# Side-chain swaps in a nanobody designed against a putative quinol monooxygenase

The binder covered a mostly helical surface, with a neighbouring strand, on a putative quinol monooxygenase from Phenylobacterium sp. Nothing here was measured experimentally: structures and binding effects alike were computational predictions.

Target sequence: MLIVTGSVTARPDTFEALREAALAHTRRSRAEPGCLKHSVHVDCEDPLTLFFYEEWADRAALDAHFAVPESLDYMKIARDLAASGSKIRILPIIPRD

Starting nanobody: EVQLVESGGGLVQAGESLRLSCAASGSIDGYVAMGWYRQPPGKQREGVAAISSGGAAGYAESVKGRFAISKANAKNTVYLQMNSLRPEDTAVYYCKVVTWYRDYWGQGTQVTVSS

This is the structural model for those sequences.
């Protein structure tokens, strides 16, 4: 299983557009094979920052996600609307349970 | 700096096949996916197919079952095999490389399918 995290900070004038694009991306991604969780959250201490939390069954599922054209289009939309981006983290894990 | 060079476009009859190639030069460090977009006459550019750095392929619905994307063992070249071509596949086809920081585009190659 892989955990993927990342954040993006909008500009004040782009936050609503970025939030809408992020929600659409998250909802579409949940339907992908091997997507165990995909969620996006507003940072309580910085209301312009969106934080993504994702769980993927295996590397093949995550690789397929990066081959979805709509996911690649979201990456460009996010870069264009963001004031700053974050480091994307991909963390391979073995569930303890 | 990354430079992308497309080849393999041309004029063909409906039902025929073409194979597009895209060679990337320069350093592609940490790329996410490589793929093909097309711009039909008078229309916006649209995604056709992509292949992730891990080798997973994705397709637009309009081309599923007819087009196949692949990459060479050398990770700097991507191919688009286009079978059963239709007049509506007529477009300029662009190679794209997606990284975490930016996208790179080729100059495009014309594909024209006559009936």
């Amino acid at each position: 299983m892989l955990i993927v995290t990342g954040s993006v900070t909008a500009r004040p004038d782009t936050f609503e557009a970025l939030r809408e694009a992020a929600l659409a991306h998250t909802r579409r991604s949940r339907a992908e094979p091997g997507c165990l969780k995909h969620s996006v959250h507003v940072d309580c201490e910085d209301p312009l920052t969106l934080f993504f939390y994702e769980e993927w069954a295996d590397r093949a599922a995550l690789d397929a996600h990066f081959a979805v054209p709509e996911s690649l289009d979201y990456m460009k939309i996010a870069r264009d609307l963001a004031a700053s981006g974050s480091k994307i983290r991909i963390l391979p894990i073995i569930p303890r349970d | 700096e990354v430079q992308l060079v497309e080849s393999g476009g041309g004029l063909v009859q409906a039902g025929e096949s073409l194979r597009l190639s895209c060679a990337a030069s320069g350093s592609i460090d940490g790329y996410v996916a490589m793929g093909w977009y097309r711009q039909p006459p008078g229309k916006q550019r649209e995604g056709v197919a992509a292949i992730s750095s891990g080798g997973a392929a994705g397709y637009a619905e309009s081309v599923k079952g007819r087009f196949a994307i692949s990459k060479a063992n050398a990770k700097n070249t991507v191919y688009l095999q286009m079978n059963s071509l239709r007049p509506e596949d007529t477009a300029v086809y662009y190679c794209k490389v997606v990284t975490w920081y930016r996208d790179y585009w080729g100059q495009g190659t014309q594909v024209t399918v006559s009936s």

Numbering runs sequentially along each chain, without an antibody scheme. Initially, the binder's CDR2 lay against target D63, A64, F66 and A67, while CDR1 and CDR3 met target F66, L72, M75, R79 and I88. Binder Y37, in the framework, hydrogen-bonded to target D73.

Each variant was compared with its parent, the best design so far. Swaps always refer to the binder.

## Y31L + Y101D

With Y31L + Y101D in place, the binder was predicted to outperform the parent. CDR1 position 31 made no lasting contact with either side chain. In CDR3, Y101 had only grazed target R79, whereas D101 formed a backbone hydrogen bond with it. Binder K96 also gained a salt bridge to target D73. These polar links may have helped, though neither swap was tested alone. Both were carried forward.

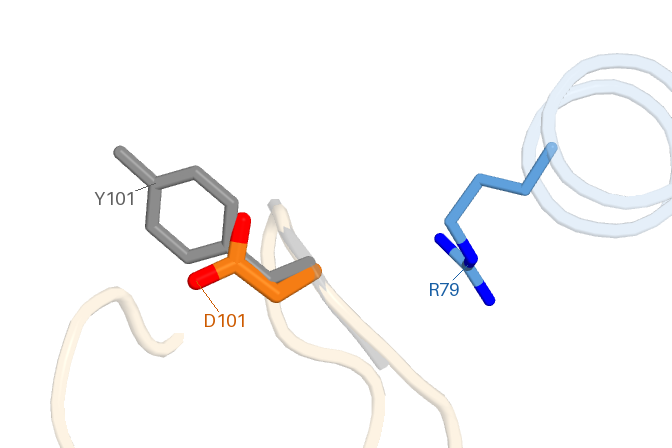
Y101D beside target R79, with the old side chain gray, the new one orange and target residues blue. Throughout, dashed lines are the polar contacts of just the one model drawn; the text goes by what most predictions agree on, which may be fewer bonds.

## I51V + G58P

With I51V + G58P, the binder ranked far below the parent in predicted binding. In CDR2, I51 had made no steady contact and G58 had brushed target A67. The variant could not be placed reliably on the target. Proline restricts the backbone and may have distorted the loop, but I51V could also have contributed.

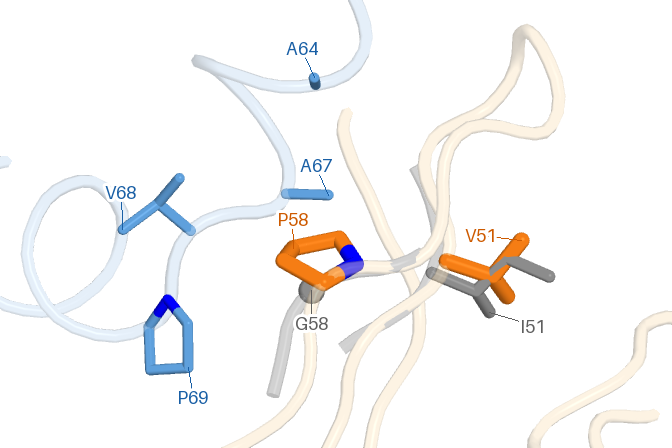
I51V + G58P with target A64, A67, V68 and P69.

## A56Y

For A56Y, the computed consequence was much worse binding. This CDR2 alanine had rested against target D63 and A64, and with tyrosine no dependable complex emerged. Its long aromatic side chain perhaps fitted poorly against that helix. The parent stayed.

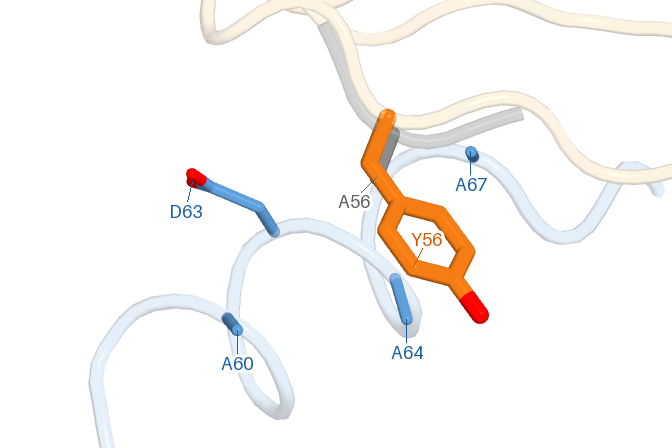
A56Y with target A60, D63, A64 and A67.

## V98F + W100F + D101S

Predicted binding, given V98F + W100F + D101S, dropped sharply. In CDR3, V98 had contacted target L72 and M75, W100 had lain against target F66, M75 and I88, and D101 had bonded to target R79. The variant's position was too uncertain to read new contacts. Reshaping both hydrophobic side chains may have spoiled their fit, but no single swap could be blamed.

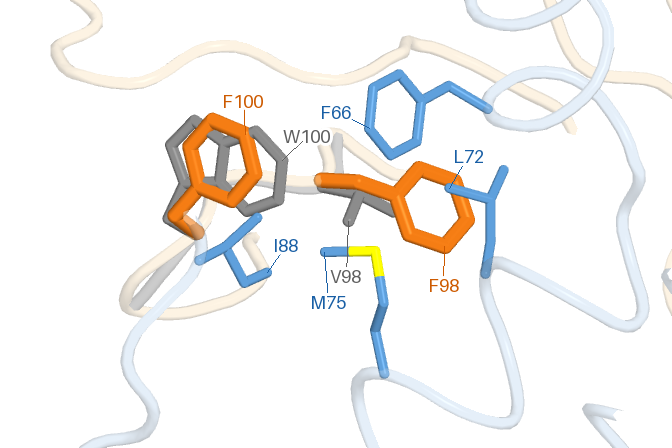
V98F and W100F with target F66, L72, M75 and I88.

## K96R

With K96R in place, the modelled binder outperformed the parent. At the base of CDR3, lysine's salt bridge to target D73 gave way to a hydrogen bond from arginine to the backbone of target L72. Binder W100 traded contact with target M75 for I90, and both it and binder R102 gained backbone hydrogen bonds to target R79.

Arginine's longer reach and extra hydrogen-bond donors may have reseated the loop, outweighing its proximity to the similarly charged R79. This variant became the parent.

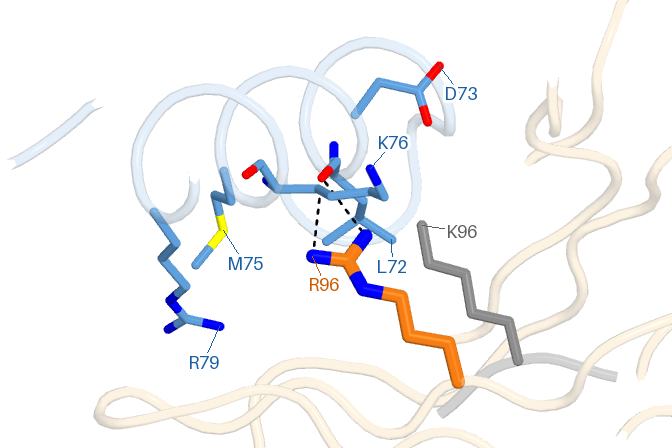
K96R with target L72, D73, M75, K76 and R79.

## S53E

With S53E, the binder likely ranked alongside the parent in predicted binding. Neither serine nor glutamate at this CDR2 position touched the target consistently, so the added charge apparently had no partner. The swap was not kept.

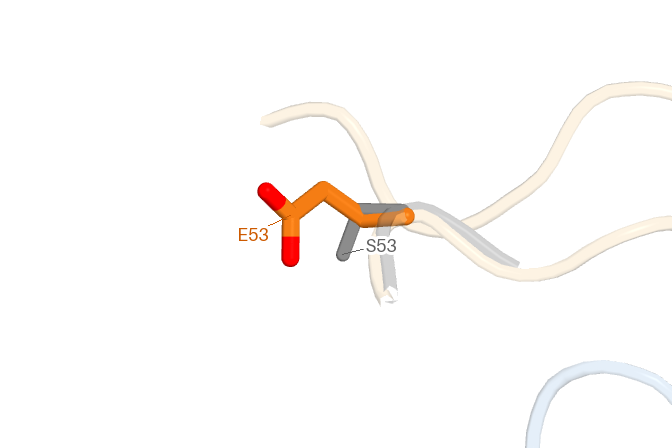
S53E, with no target residue close enough to draw.

## A50G

The predicted effect of A50G was a large loss of binding. In CDR2, the methyl group of A50 had sat against target A67, and without it no clear binding arrangement was found. Glycine may have both left a gap and loosened the backbone.

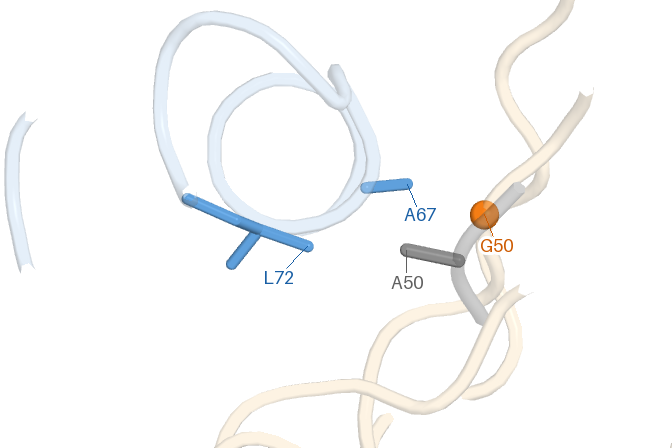
A50G with target A67 and L72.

## R96M + W100I

Modelled binding, given R96M + W100I, dropped. Methionine could not reproduce arginine's hydrogen bond and only skimmed target L72. I100 kept the bond to target R79 and the contact with I88, adding a backbone-to-backbone hydrogen bond there, but no longer reached F66 or I90. Binder A56 also left target A64. The new bond apparently did not repay these losses, and the parent stayed.

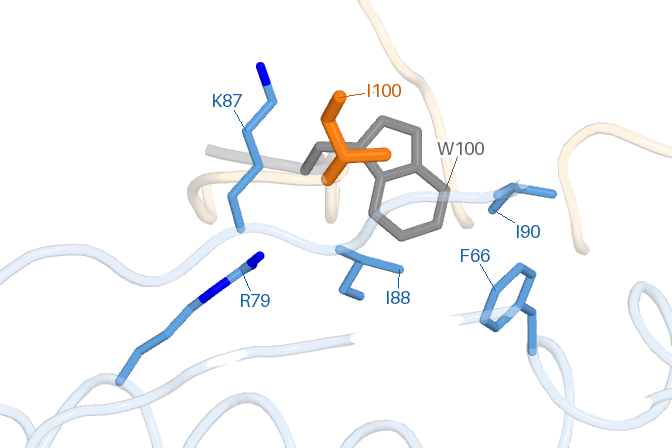
W100I with target F66, R79, K87, I88 and I90.

## Y59K + D101N + R102W

With Y59K + D101N + R102W in place, the binder was predicted to underperform the parent. CDR2 position 59 remained at the fringe of target P69. D101 by now only grazed target R79; N101 made a backbone hydrogen bond to it, while W102 lost the one R102 had made. Binder W100 regained target M75. These offsetting contacts did not explain the decline.

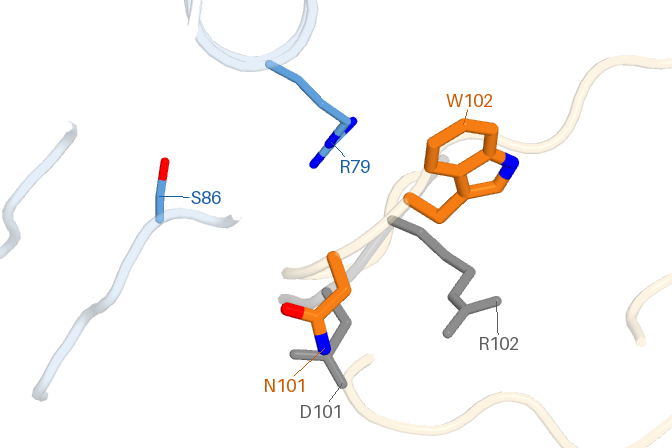
D101N and R102W with target R79 and S86.

## G54V + T99L

With G54V + T99L, the binder was expected to rank far below the parent. G54 in CDR2 had lain at the edge of target D63, and T99 in CDR3 had made a backbone hydrogen bond to target R79. No trustworthy placement resulted. Leucine retains the same backbone groups, so any harm from it was probably indirect, while branched valine may have strained CDR2.

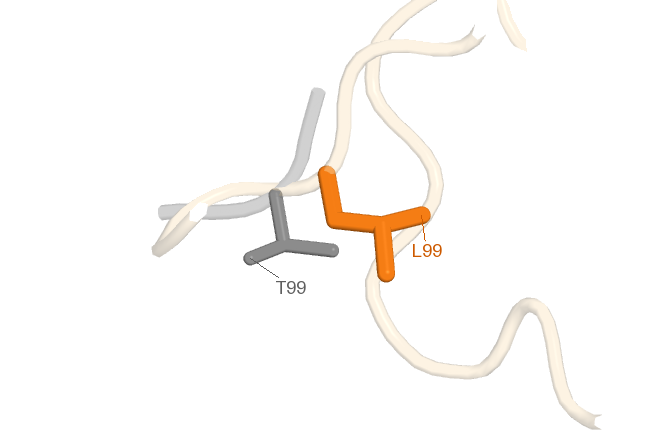
T99L, with no target residue near enough to show.

## A50Y + G54S + W100Y

For A50Y + G54S + W100Y, computed binding worsened greatly. Y50 met target P69 and L72 instead of A67, and S54 hydrogen-bonded to target D63. Y100 lost target F66 but kept R79, I88 and I90, adding a backbone-to-backbone bond with I88. Binder Y37 gained target K76.

However, binder S52 lost its hydrogen bond to the D63 backbone and its contact with F66, and binder A56 left target A64. The larger CDR2 residues may have displaced that loop.

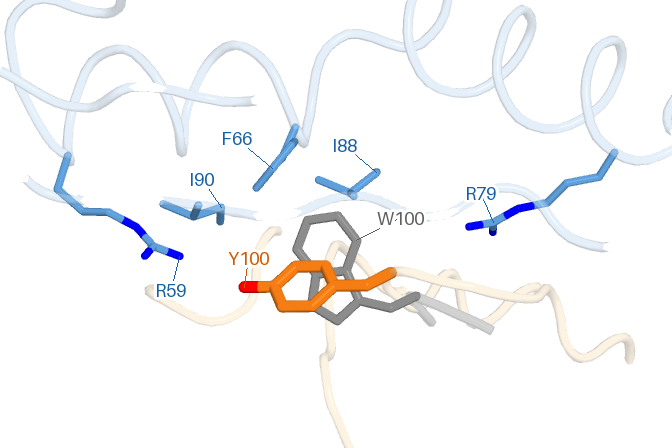
W100Y with target R59, F66, R79, I88 and I90.

## S52G + Y59L + D103E

Predicted binding, given S52G + Y59L + D103E, fell steeply, and the model settled on no reliable complex. In the parent, S52 had touched target D63 and F66 and bonded to the D63 backbone, Y59 had brushed target P69, and D103 in CDR3 had formed a salt bridge with target R79. Removing serine's hydroxyl or lengthening the acid could each have disturbed an anchor.

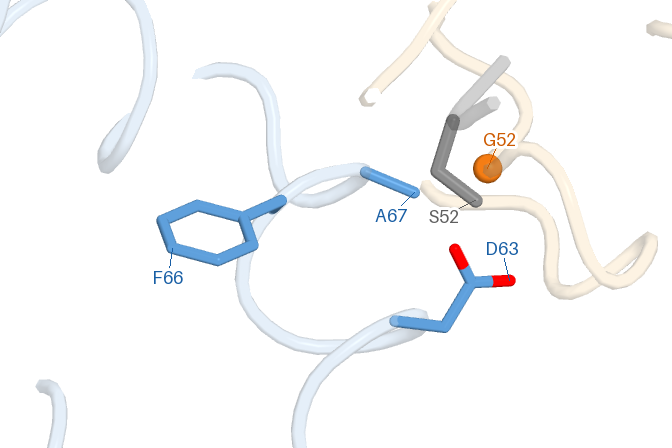
S52G with target D63, F66 and A67.

## A33S + G54R + R102I

With A33S + G54R + R102I in place, the modelled binder underperformed the parent. In CDR1, S33 preserved alanine's contact with target L72. R54 reached target D63 and R59, bringing two positive charges together, and I102 lost the backbone bond to target R79. Binder S52 again lost its bond to the D63 backbone, and A56 its contact with target A64. Repulsion and lost bonds plausibly both counted.

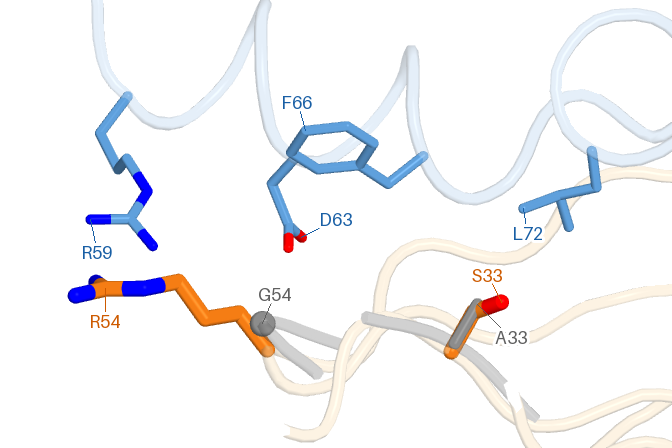
A33S and G54R with target R59, D63, F66 and L72.

## A33G + A56G

With A33G + A56G, the binder ranked far below the parent in predicted binding. The swaps removed methyl groups that had met target L72 (from A33) and D63 and A64 (from A56). No convincing bound structure remained, suggesting that at least one of these small side chains supported the fit or the loop shape.

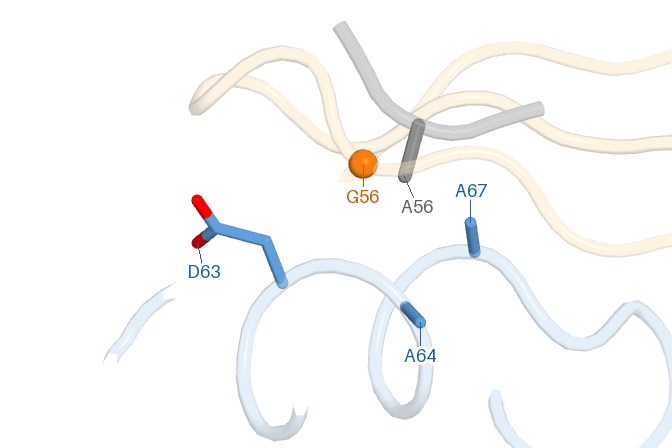
A56G with target D63, A64 and A67.

## G54L + V98N

The computed consequence of G54L + V98N was much weaker binding. L54 lay against target D63, but binder S52 once more lost its bond to that residue's backbone. N98 kept target L72 and lost M75, placing a polar amide on a hydrophobic patch. Binder R96 exchanged its L72 bond for a salt bridge to target D73, and binder W100 shifted from target I90 to M75. Both loops appeared to have been unsettled.

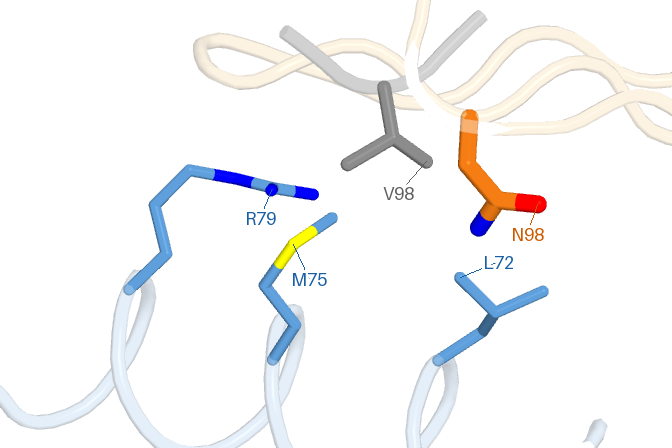
V98N with target L72, M75 and R79.

## G30D + A56H + W100Y

Predicted binding, given G30D + A56H + W100Y, rose. CDR1 position 30 made no steady contact before or after. H56 kept target D63 and A64, reached A60 and hydrogen-bonded to D63. Y100 gave up target F66, retained R79, I88 and I90, and bonded backbone to backbone with I88. Binder S52 added another D63 bond and took over target A67 from binder A50, while binder Y37 gained target K76.

Histidine, shorter than the tyrosine tried at 56, may have supplied a hydrogen-bond donor at a more suitable distance. W100Y had also appeared in a much poorer variant, so no swap could be credited alone. All three were carried forward.

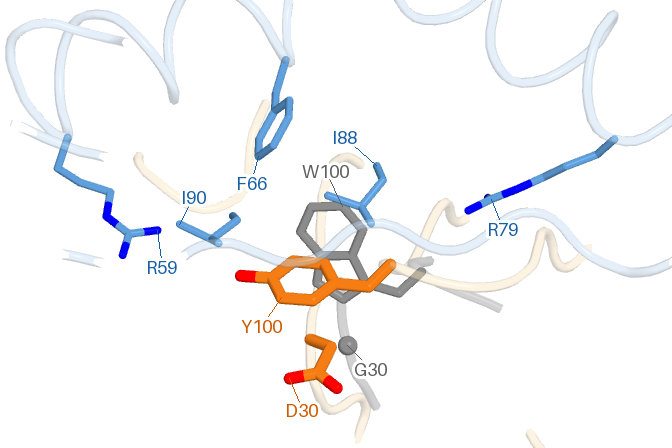
G30D and W100Y with target R59, F66, R79, I88 and I90.

## S53G + A57V + G58D

With S53G + A57V + G58D in place, the binder was predicted to underperform the parent by a wide margin. In this parent's CDR2, S53 hydrogen-bonded to target D63, A57 skimmed target A67, and G58 skimmed A67 and P69. The variant lacked a credible placement, perhaps because it removed a hydroxyl while crowding the helix.

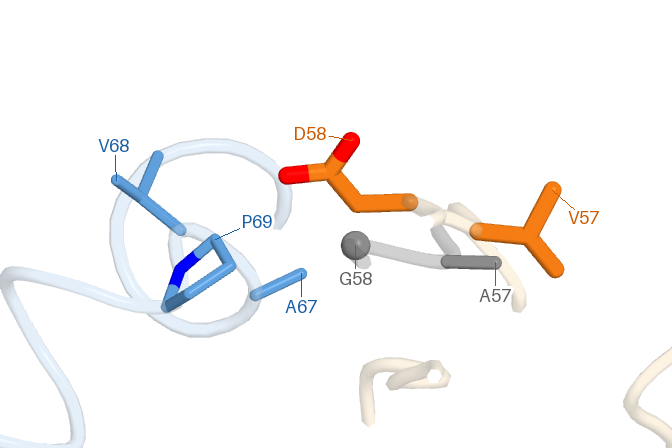
A57V and G58D with target A67, V68 and P69.

## The resulting design

The best design carried G30D + Y31L + A56H + K96R + W100Y + Y101D. Its predicted binding was far better than the starting nanobody's, and its interface was modelled with confidence.

Final sequence: EVQLVESGGGLVQAGESLRLSCAASGSIDDLVAMGWYRQPPGKQREGVAAISSGGHAGYAESVKGRFAISKANAKNTVYLQMNSLRPEDTAVYYCRVVTYDRDYWGQGTQVTVSS

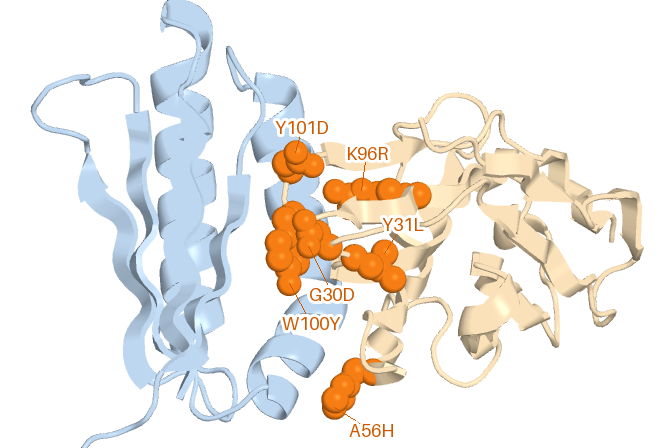
The whole final complex, with the target pale blue, the binder pale orange and side chains that differ from the start as orange spheres.

## What this target wants from a binder

The predictions favored hydrogen-bond donors around target D63, supplied by binder S52, S53, H56 and the backbone of G54. Target R79 was held by an acid, binder D103, and by backbone hydrogen bonds involving binder positions 99, 100 and 102. Arginine at binder 96, bonded to the target L72 backbone, was the only swap predicted to help on its own.

Between these polar sites, the models favored compact hydrophobic side chains: binder V32, A33 and V98 against target F66, L72 and M75. An aromatic residue at binder 100 covered target I88 and I90, while framework Y37 met target D73 and K76.

The predictions argued most directly against glycine at binder 50 and tyrosine at 56. Every variant replacing binder G54, G58 or V98 also fared worse, although always with other swaps present. Above all, they favored preserving the seating of CDR2, since new contacts never compensated in variants where binder S52 lost its bond to the target D63 backbone.